# A minibinder for hydrogenase maturation factor HypA

The target is hydrogenase maturation factor HypA from a Thermoprotei archaeon.

Target sequence: MHEWALAEAIIRCVEDATGGKGGVEEVYIVVGELQSIDLEVLRWALGELSRGTRLEQATFKFEVERAEFACRNCGKRWSLSDASLGEEEREAVHFVPELVHSFVKCPACGSPDFEVVKGRGVWVKYIRLREG

Starting binder sequence: NILPVKKHIPMPVDWPLALLVLKILRERYRRKIRERPSPELEEVLRRVEDFIEEAERKVEEERNQ

This is the structural model for those sequences.
């Protein structure tokens, strides 16, 4: 289950960022829409992995970053909801992100030459420290 | 006190599962093309087949580690 591996990586990131010390009140995580992460599963995994550790009392907060595309030919910007992707295409893009360029074309000019401006990846944005 | 991190989390690919998903998608597109042929759909199918070949290589590489 990839949410479990992601949760392990997030915990490692928090440990590295804090030097393994101190109280953590909140970990703020941004999840790209194109990653197709089940946030309830991720939240559960983080809860399990933090149990009995110094992170047990931390709150894990999530922001979903909406996907945005920008056409290199005409400059049009659009969203994933404008892209008409089916369930299978979305799952495929989760595993092979490059496939988004096969399923999506600029809605204004039809060009396949566009940039994924945001909505890809997962990252820890900030950590709120206790007593600080 | 806010500690800005802004550090991306690496996401390993489960290539056997990715391959399964790609094969399901391939069959879906084959069906769509049989029902209504389209150059656009055929281009998508070609790209999916290219990624199946890549995924097969990745699965084989992991077995030989």
């Amino acid at each position: 289950m990839h949410e479990w591996a992601l949760a392990e990586a997030i915990i490692r990131c928090v440990e590295d960022a804090t030097g393994g010390k101190g109280g953590v009140e909140e970990v703020y995580i941004v999840v790209g829409e194109l990653q197709s992460i089940d946030l309830e599963v991720l939240r559960w995994a983080l809860g399990e992995l933090s149990r009995g550790t110094r992170l047990e009392q931390a709150t894990f907060k999530f922001e979903v970053e909406r996907a945005e595309f920008a056409c290199r030919n005409c400059g049009k910007r659009w969203s994933l909801s404008d892209a008409s992707l089916g369930e299978e295409e979305r799952e495929a893009v989760h595993f092979v992100p490059e496939l988004v360029h096969s399923f999506v074309k600029c809605p204004a000019c039809g060009s396949p030459d566009f940039e994924v401006v945001k909505g890809r990846g997962v990252w820890v944005k900030y950590i709120r420290l206790r007593e600080g | 006190n806010i500690l800005p991190v802004k550090k991306h989390i690496p996401m390993p690919v489960d290539w056997p599962l990715a391959l399964l998903v790609l094969k399901i998608l391939r069959e879906r597109y084959r069906r769509k093309i049989r029902e209504r042929p389209s150059p656009e759909l055929e281009e998508v199918l070609r790209r999916v087949e290219d990624f199946i070949e890549e995924a097969e290589r990745k699965v084989e590489e992991e077995r030989n580690q």

All structures and effects on binding described here are computational predictions, and none has been observed experimentally.

## The first helix and the loop leading into it

Mutating binder Tyr29 to Asn is expected to hurt. In the parent, the starting design, this tyrosine on the first helix lies against target Glu89 and hydrogen-bonds to it. Asparagine is polar too, but probably lacks the reach and the broad ring surface. The mutant cannot be docked with confidence and is set aside.

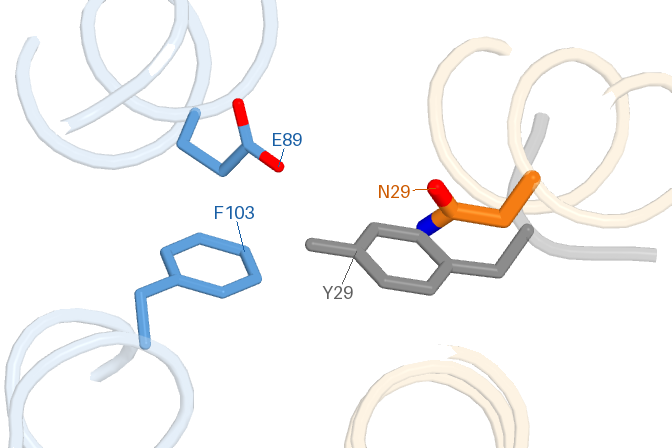
Binder Tyr29 to Asn near target Glu89 and Phe103, with the old side chain gray, the new one orange and target residues blue. Only one of the repeated predictions is pictured each time, with dashes for its possible hydrogen bonds; some don't hold up in repeat predictions, and the text doesn't count them.

Met11 to Phe together with Tyr29 to Leu is also predicted to hurt. Binder Met11, in the loop before the helix, rests on target Leu6, while leucine at 29 cannot supply tyrosine's hydrogen bond. With no reliable model of the complex, the blame cannot be divided, and the parent stays.

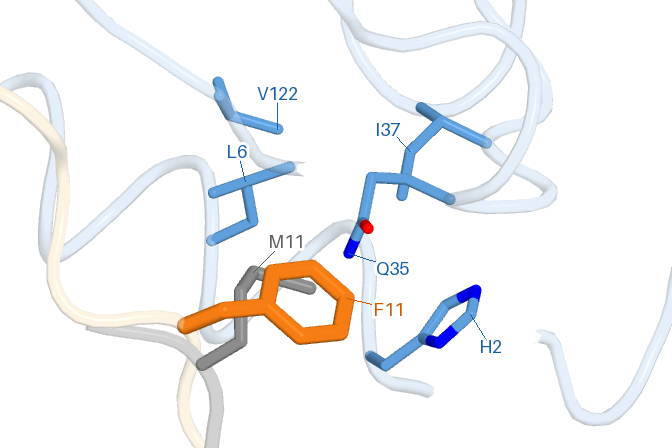
Binder Met11 to Phe, with target His2, Leu6, Gln35, Ile37 and Val122.

Arg28 to Lys is expected to help, and this design becomes the parent. The arginine lies against target Glu88 and forms a salt bridge with it. Lysine preserves that arrangement and pairs with Glu89 as well, so its compact, flexible charged tip may sit better between the neighboring carboxylates.

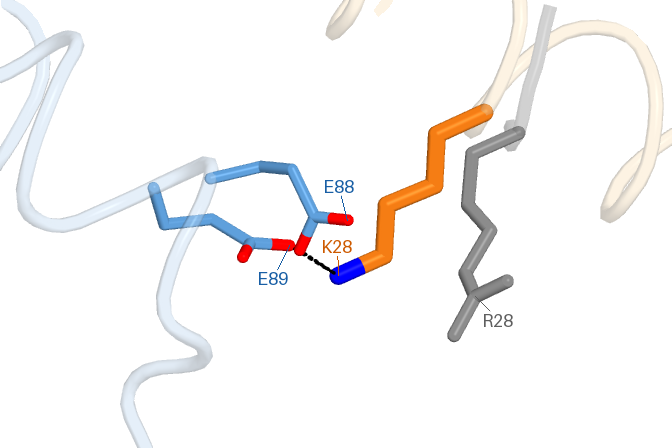
Binder Arg28 to Lys beside target Glu88 and Glu89.

A design combining Leu17 to Phe and Leu25 to Phe is expected to hurt and is dropped. Binder residue 17 still meets target Phe95, while residue 25 keeps Glu88 and Phe103 but trades Glu89 for Ala92. Binder Val21 shifts from target Glu91 and Ala92 toward Val96, and Lys28 no longer packs against Glu88. The added bulk seems to reseat the helix, though either ring could be responsible.

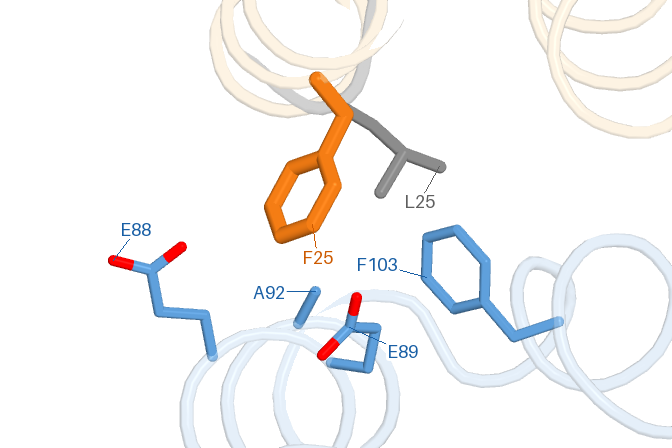
Binder Leu25 to Phe among target Glu88, Glu89, Ala92 and Phe103, with the old binder superposed on the new pose.

At the same positions, Leu17 to Thr with Leu25 to Lys is predicted to hurt badly, so the parent is retained. No trustworthy pose emerges. Threonine offers target Phe95 less nonpolar surface, and lysine, despite the nearby glutamates, puts a charge where leucine touches target Phe103. Either could explain the loss.

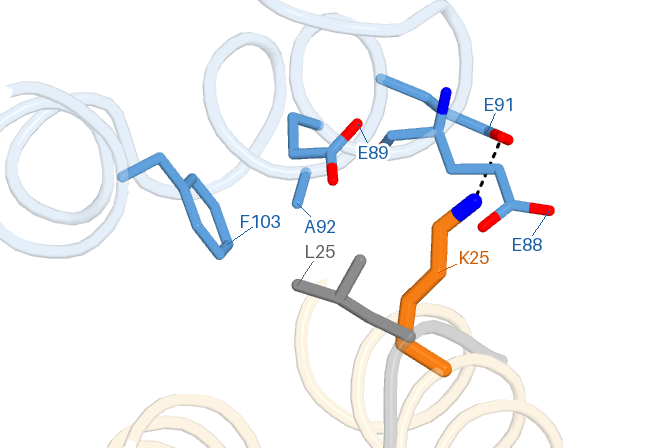
Binder Leu25 to Lys, with target Glu88, Glu89, Glu91, Ala92 and Phe103.

## The strand pairing

Lys6 to Ala plus His8 to Gln is expected to make little difference and is not kept. Binder residue 6 hydrogen-bonds to target Val124 and Lys125 through its backbone, which alanine does just as well. At binder position 8, contact moves from target Gly121 to Trp123. The pairing here appears to depend little on these side chains.

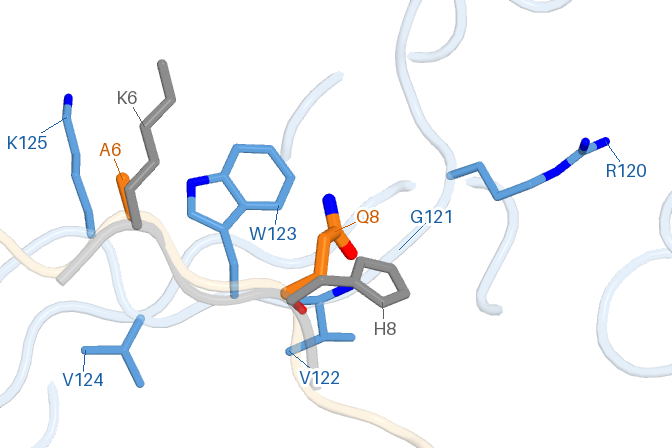
Binder Lys6 to Ala and His8 to Gln along target Arg120 through Lys125.

Val5 to Met with Met11 to Leu likewise leaves predicted binding about the same, and the parent stands. Binder Met5 retains target Val124, Ile127 and the backbone bond to Lys125, exchanging Tyr126 for Ala17. Leu11 covers target Leu6 as methionine does. Binder Lys6 loses its backbone bonds, so the hydrophobic swaps seem tolerated at some cost to the local pairing.

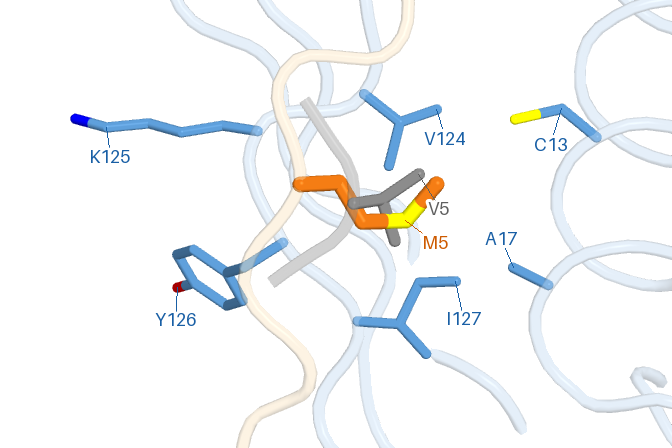
Binder Val5 to Met near target Cys13, Ala17 and Val124 through Ile127.

When Ile9 to Val accompanies Leu25 to Phe, the design is expected to hurt severely and is discarded. Binder Ile9 nestles among target Leu6, Ala9, Ile10, Cys13, Val122 and Trp123, with a backbone bond to Val122. Valine may underfill this pocket between helix and strand. There is no dependable pose to check, however, and Phe25 also appears in an earlier unfavorable design.

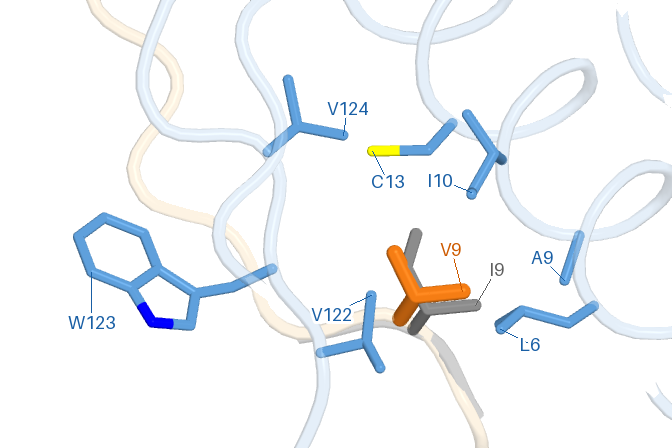
Binder Ile9 to Val among target Leu6, Ala9, Ile10, Cys13 and Val122 through Val124.

## The Phe95 patch and the N-terminal segment

For Ala18 to Leu, the prediction is essentially no change, and the mutation is left behind. On the first helix, alanine touches target Phe95, whereas leucine reaches Glu98. Binder Leu17 loses Phe95 and Val21 loses Glu91 and Ala92, but Leu25 picks up Phe95, Leu22 finds Leu99 and Lys28 pairs with Glu91. These exchanges apparently cancel.

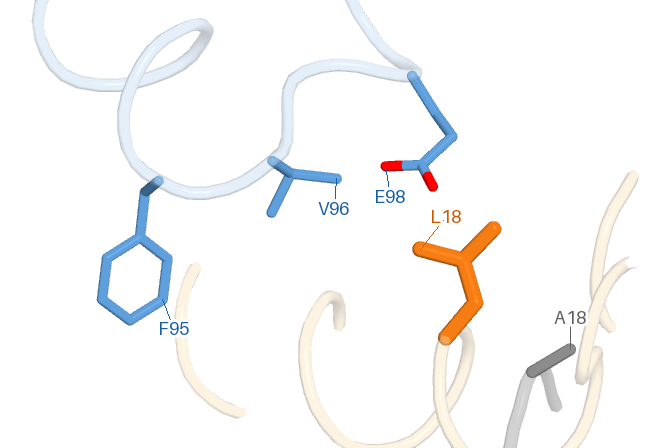
Binder Ala18 to Leu beside target Phe95, Val96 and Glu98.

Leu3 to Tyr combined with Tyr29 to His is expected to hurt a great deal and is not adopted. Binder Leu3 lies on target Ala17 and Ile127, and Tyr29 on Glu89 and Phe103. The mutant's placement is too uncertain to interpret. Suspicion falls on His29, since the other designs lacking Tyr29 also fare poorly, but crowding by Tyr3 remains possible.

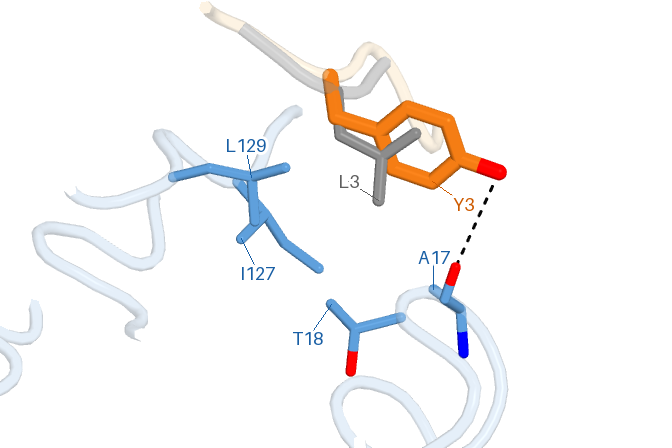
Binder Leu3 to Tyr, with target Ala17, Thr18, Ile127 and Leu129.

Leu3 to Asn with Phe51 to Tyr should be roughly neutral for binding, by prediction, so the parent is unchanged. Binder Asn3 gives up the nonpolar contacts but holds the backbone bond to target Ile127. On the second helix, Tyr51 keeps target Val96 and Leu99 and leaves Glu98. Unless the mutations offset each other, the backbone matters more than the leucine at position 3.

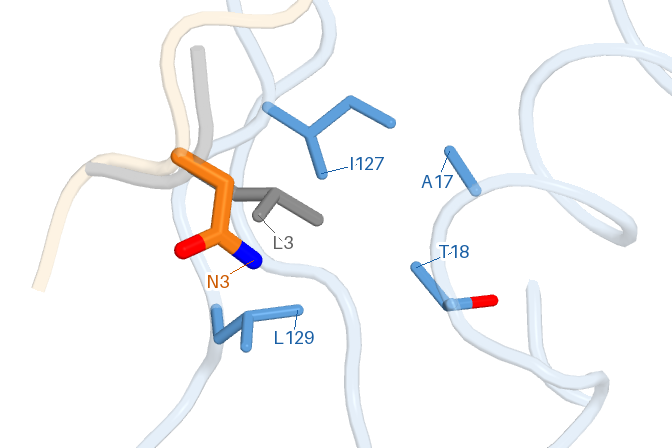
Binder Leu3 to Asn, with target Ala17, Thr18, Ile127 and Leu129.

Ala18 to Glu is expected to neither help nor hurt, and is passed over. The binder's new carboxylate lies unfavorably close to target Glu98, and contact with Phe95 is lost here and at binder Leu17. As with leucine at 18, though, binder Leu22 gains Leu99 and Lys28 gains a salt bridge to Glu91, which may compensate.

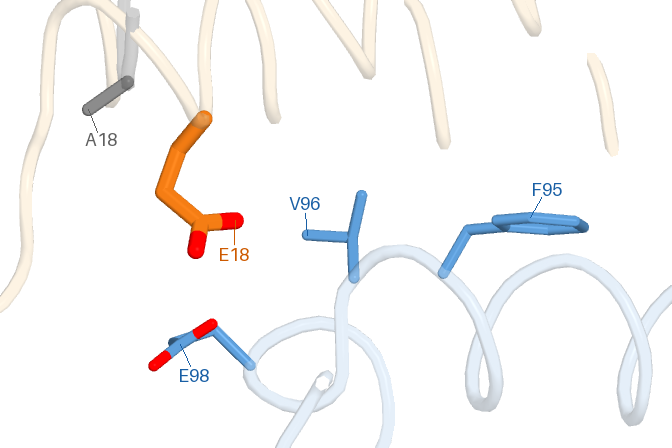
Binder Ala18 to Glu beside target Phe95, Val96 and Glu98.

Pairing Lys7 to Met with Val21 to Tyr is predicted to hurt, and neither is carried forward. Binder Met7 reproduces lysine's contact with target Cys13 and its backbone bond to Val124. Tyr21 keeps target Glu91 and Phe95 but loses Ala92, while binder Phe51 slips off Glu98. The visible disturbance is on the helical side, which suggests the tyrosine is at fault.

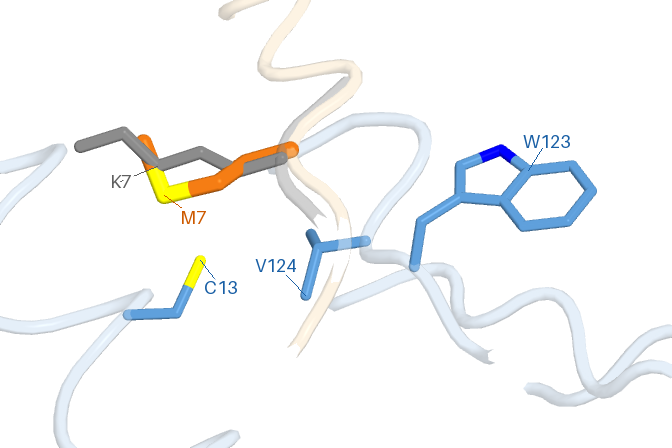
Binder Lys7 to Met near target Cys13, Trp123 and Val124.

On its own, Val21 to Phe is expected to hurt, and the parent remains. Like tyrosine, the ring touches target Glu91 and Phe95 without valine's contact to Ala92. A distant new hydrogen bond from binder Asn1 to target Glu131 does not make up for it. A rigid aromatic group probably fits poorly against this part of the target helix.

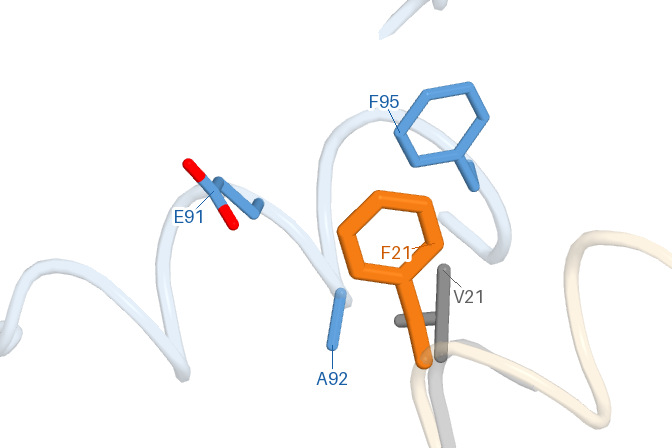
Binder Val21 to Phe near target Glu91, Ala92 and Phe95, with the old binder superposed on the new pose.

Little predicted effect follows from Lys7 to Asn, which is not retained. Binder residue 7 loses target Cys13 but keeps its backbone bond to Val124, and neighboring Lys6 loses its bond to Lys125. The long side chain at 7 appears dispensable.

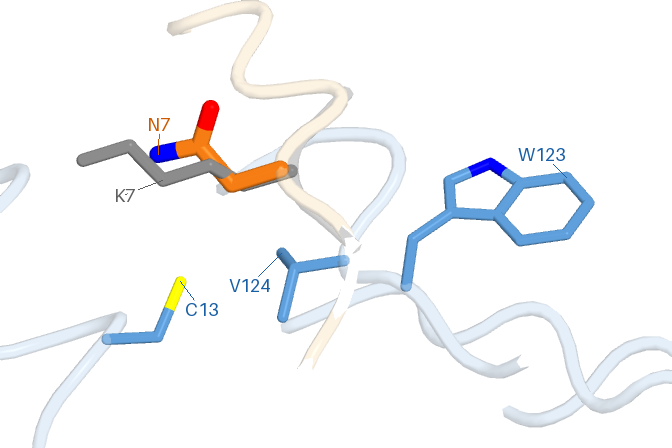
Binder Lys7 to Asn near target Cys13, Trp123 and Val124.

## The loop and the two helices

Met11 to Gln alongside Val21 to Ile is expected to hurt, so this design is dropped. Binder Gln11 stays on target Leu6 and adds a hydrogen bond to Gln35, and Ile21 touches the same residues as valine. Apart from binder Asn1 coming off target Leu129, nothing is obviously lost, and the contacts do not account for the result.

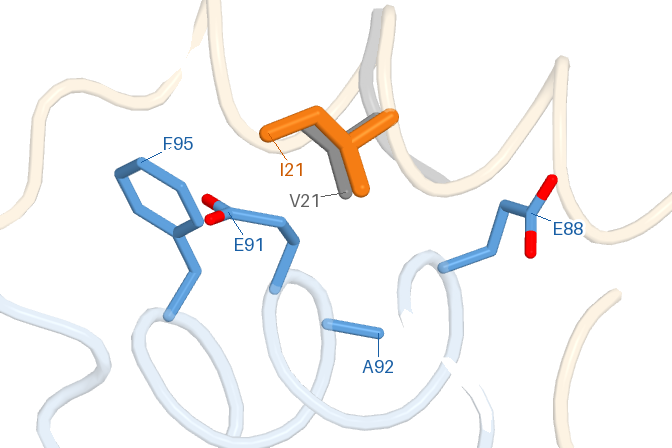
Binder Val21 to Ile among target Glu88, Glu91, Ala92 and Phe95.

Met11 to Asn with Val21 to Arg is expected to help, giving a new parent. Binder Asn11 keeps target Leu6, hydrogen-bonds to His2 and engages Gln35 through packing and a backbone hydrogen bond. Arg21 lies on target Phe95. Around it, binder Val13 gains Glu98, Leu22 gains Leu99 and Ile24 gains Phe95, while Leu17 leaves Phe95 and Leu25 leaves Glu88 and Glu89. A short amide may suit the loop's polar neighbors, and flexible arginine may settle where rings do not, but their contributions cannot be separated.

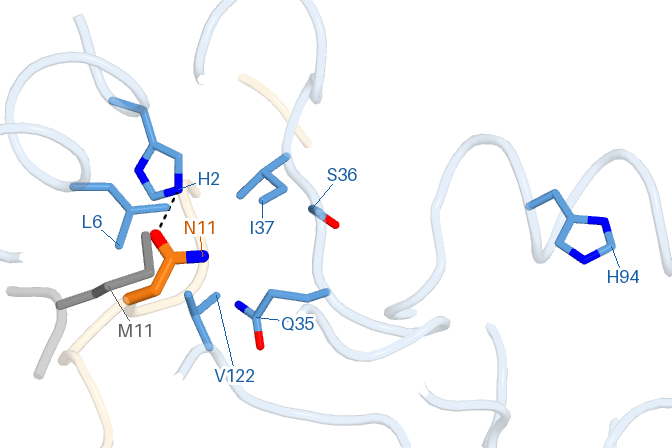
Binder Met11 to Asn, with target His2, Leu6, Gln35, Ser36, Ile37, His94 and Val122.

Lys6 to Asn together with Arg47 to Gly is also predicted to help, and both pass into the parent. Binder Asn6 preserves the backbone bonds to target Val124 and Lys125. On the second helix, Arg47 bonds to the backbone of target Ser102 and rests on Phe103, but sits near the like charge of Lys105. Glycine only grazes this surface. Relief of that repulsion is a plausible explanation, although neither mutation is tested alone.

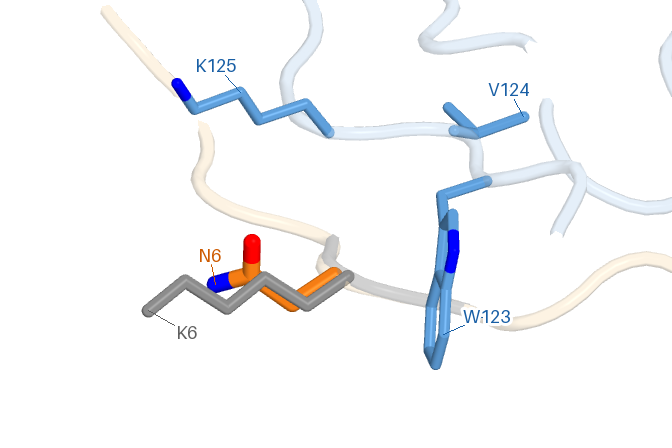
Binder Lys6 to Asn beside target Trp123, Val124 and Lys125.

Trp15 to Tyr is expected to hurt sharply and is rejected. At the start of the binder's first helix, tryptophan merely brushes target Glu98, and tyrosine makes no consistent target contact. So small a difference does not explain the loss; the indole may instead support the binder's own structure.

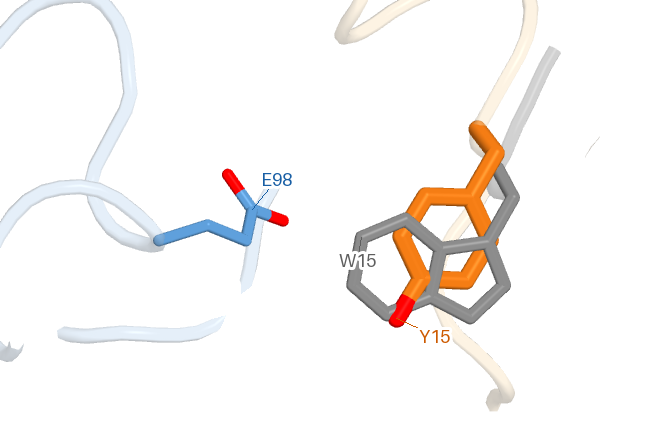
Binder Trp15 to Tyr near target Glu98.

## What HypA asks of a binder

The best design carries Lys6 to Asn, Met11 to Asn, Val21 to Arg, Arg28 to Lys and Arg47 to Gly. It is predicted to bind far better than the starting design, with a confidently modelled interface.

Final binder sequence: NILPVNKHIPNPVDWPLALLRLKILREKYRRKIRERPSPELEEVLRGVEDFIEEAERKVEEERNQ

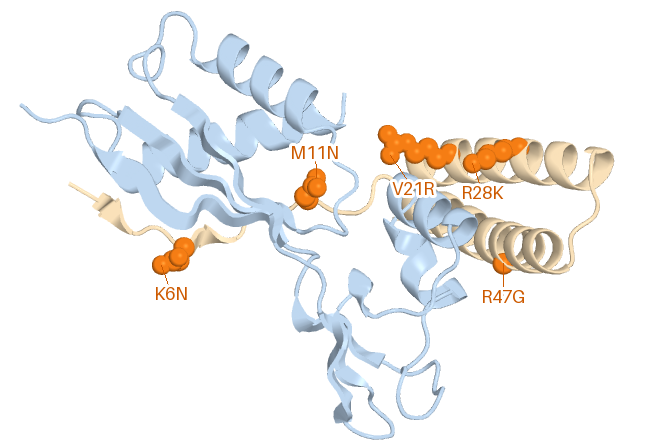
The final complex, with the target pale blue, the binder pale orange and side chains that differ from the start as orange spheres.

The predictions favor an extended N-terminal segment whose backbone pairs with the target strand from Val122 to Leu129. Binder positions 3 and 5 through 8 accept some side-chain variation, while Ile9 fills the adjoining hydrophobic pocket and is best preserved. In the loop, Asn11 provides a short polar group for target His2 and Gln35.

On the helical face, the models favor aliphatic side chains at binder 22, 24 and 25 and an aromatic one at 51, covering target Ala92, Phe95, Val96 and Leu99. Arg21, introduced together with Asn11, lies on Phe95 and in the final model hydrogen-bonds to its backbone and to Ser36. The acidic patch suits lysine: binder Lys28 pairs with target Glu88 and Glu91, and Lys32 with Glu88, while Tyr29 bonds to the Glu88 backbone.

The predictions argue against an aromatic ring at binder 21 and against replacing Tyr29 or Trp15. On evidence from paired mutations only, they also discourage phenylalanine or lysine at 25, a smaller residue at 9, and a positive charge at 47 facing target Lys105.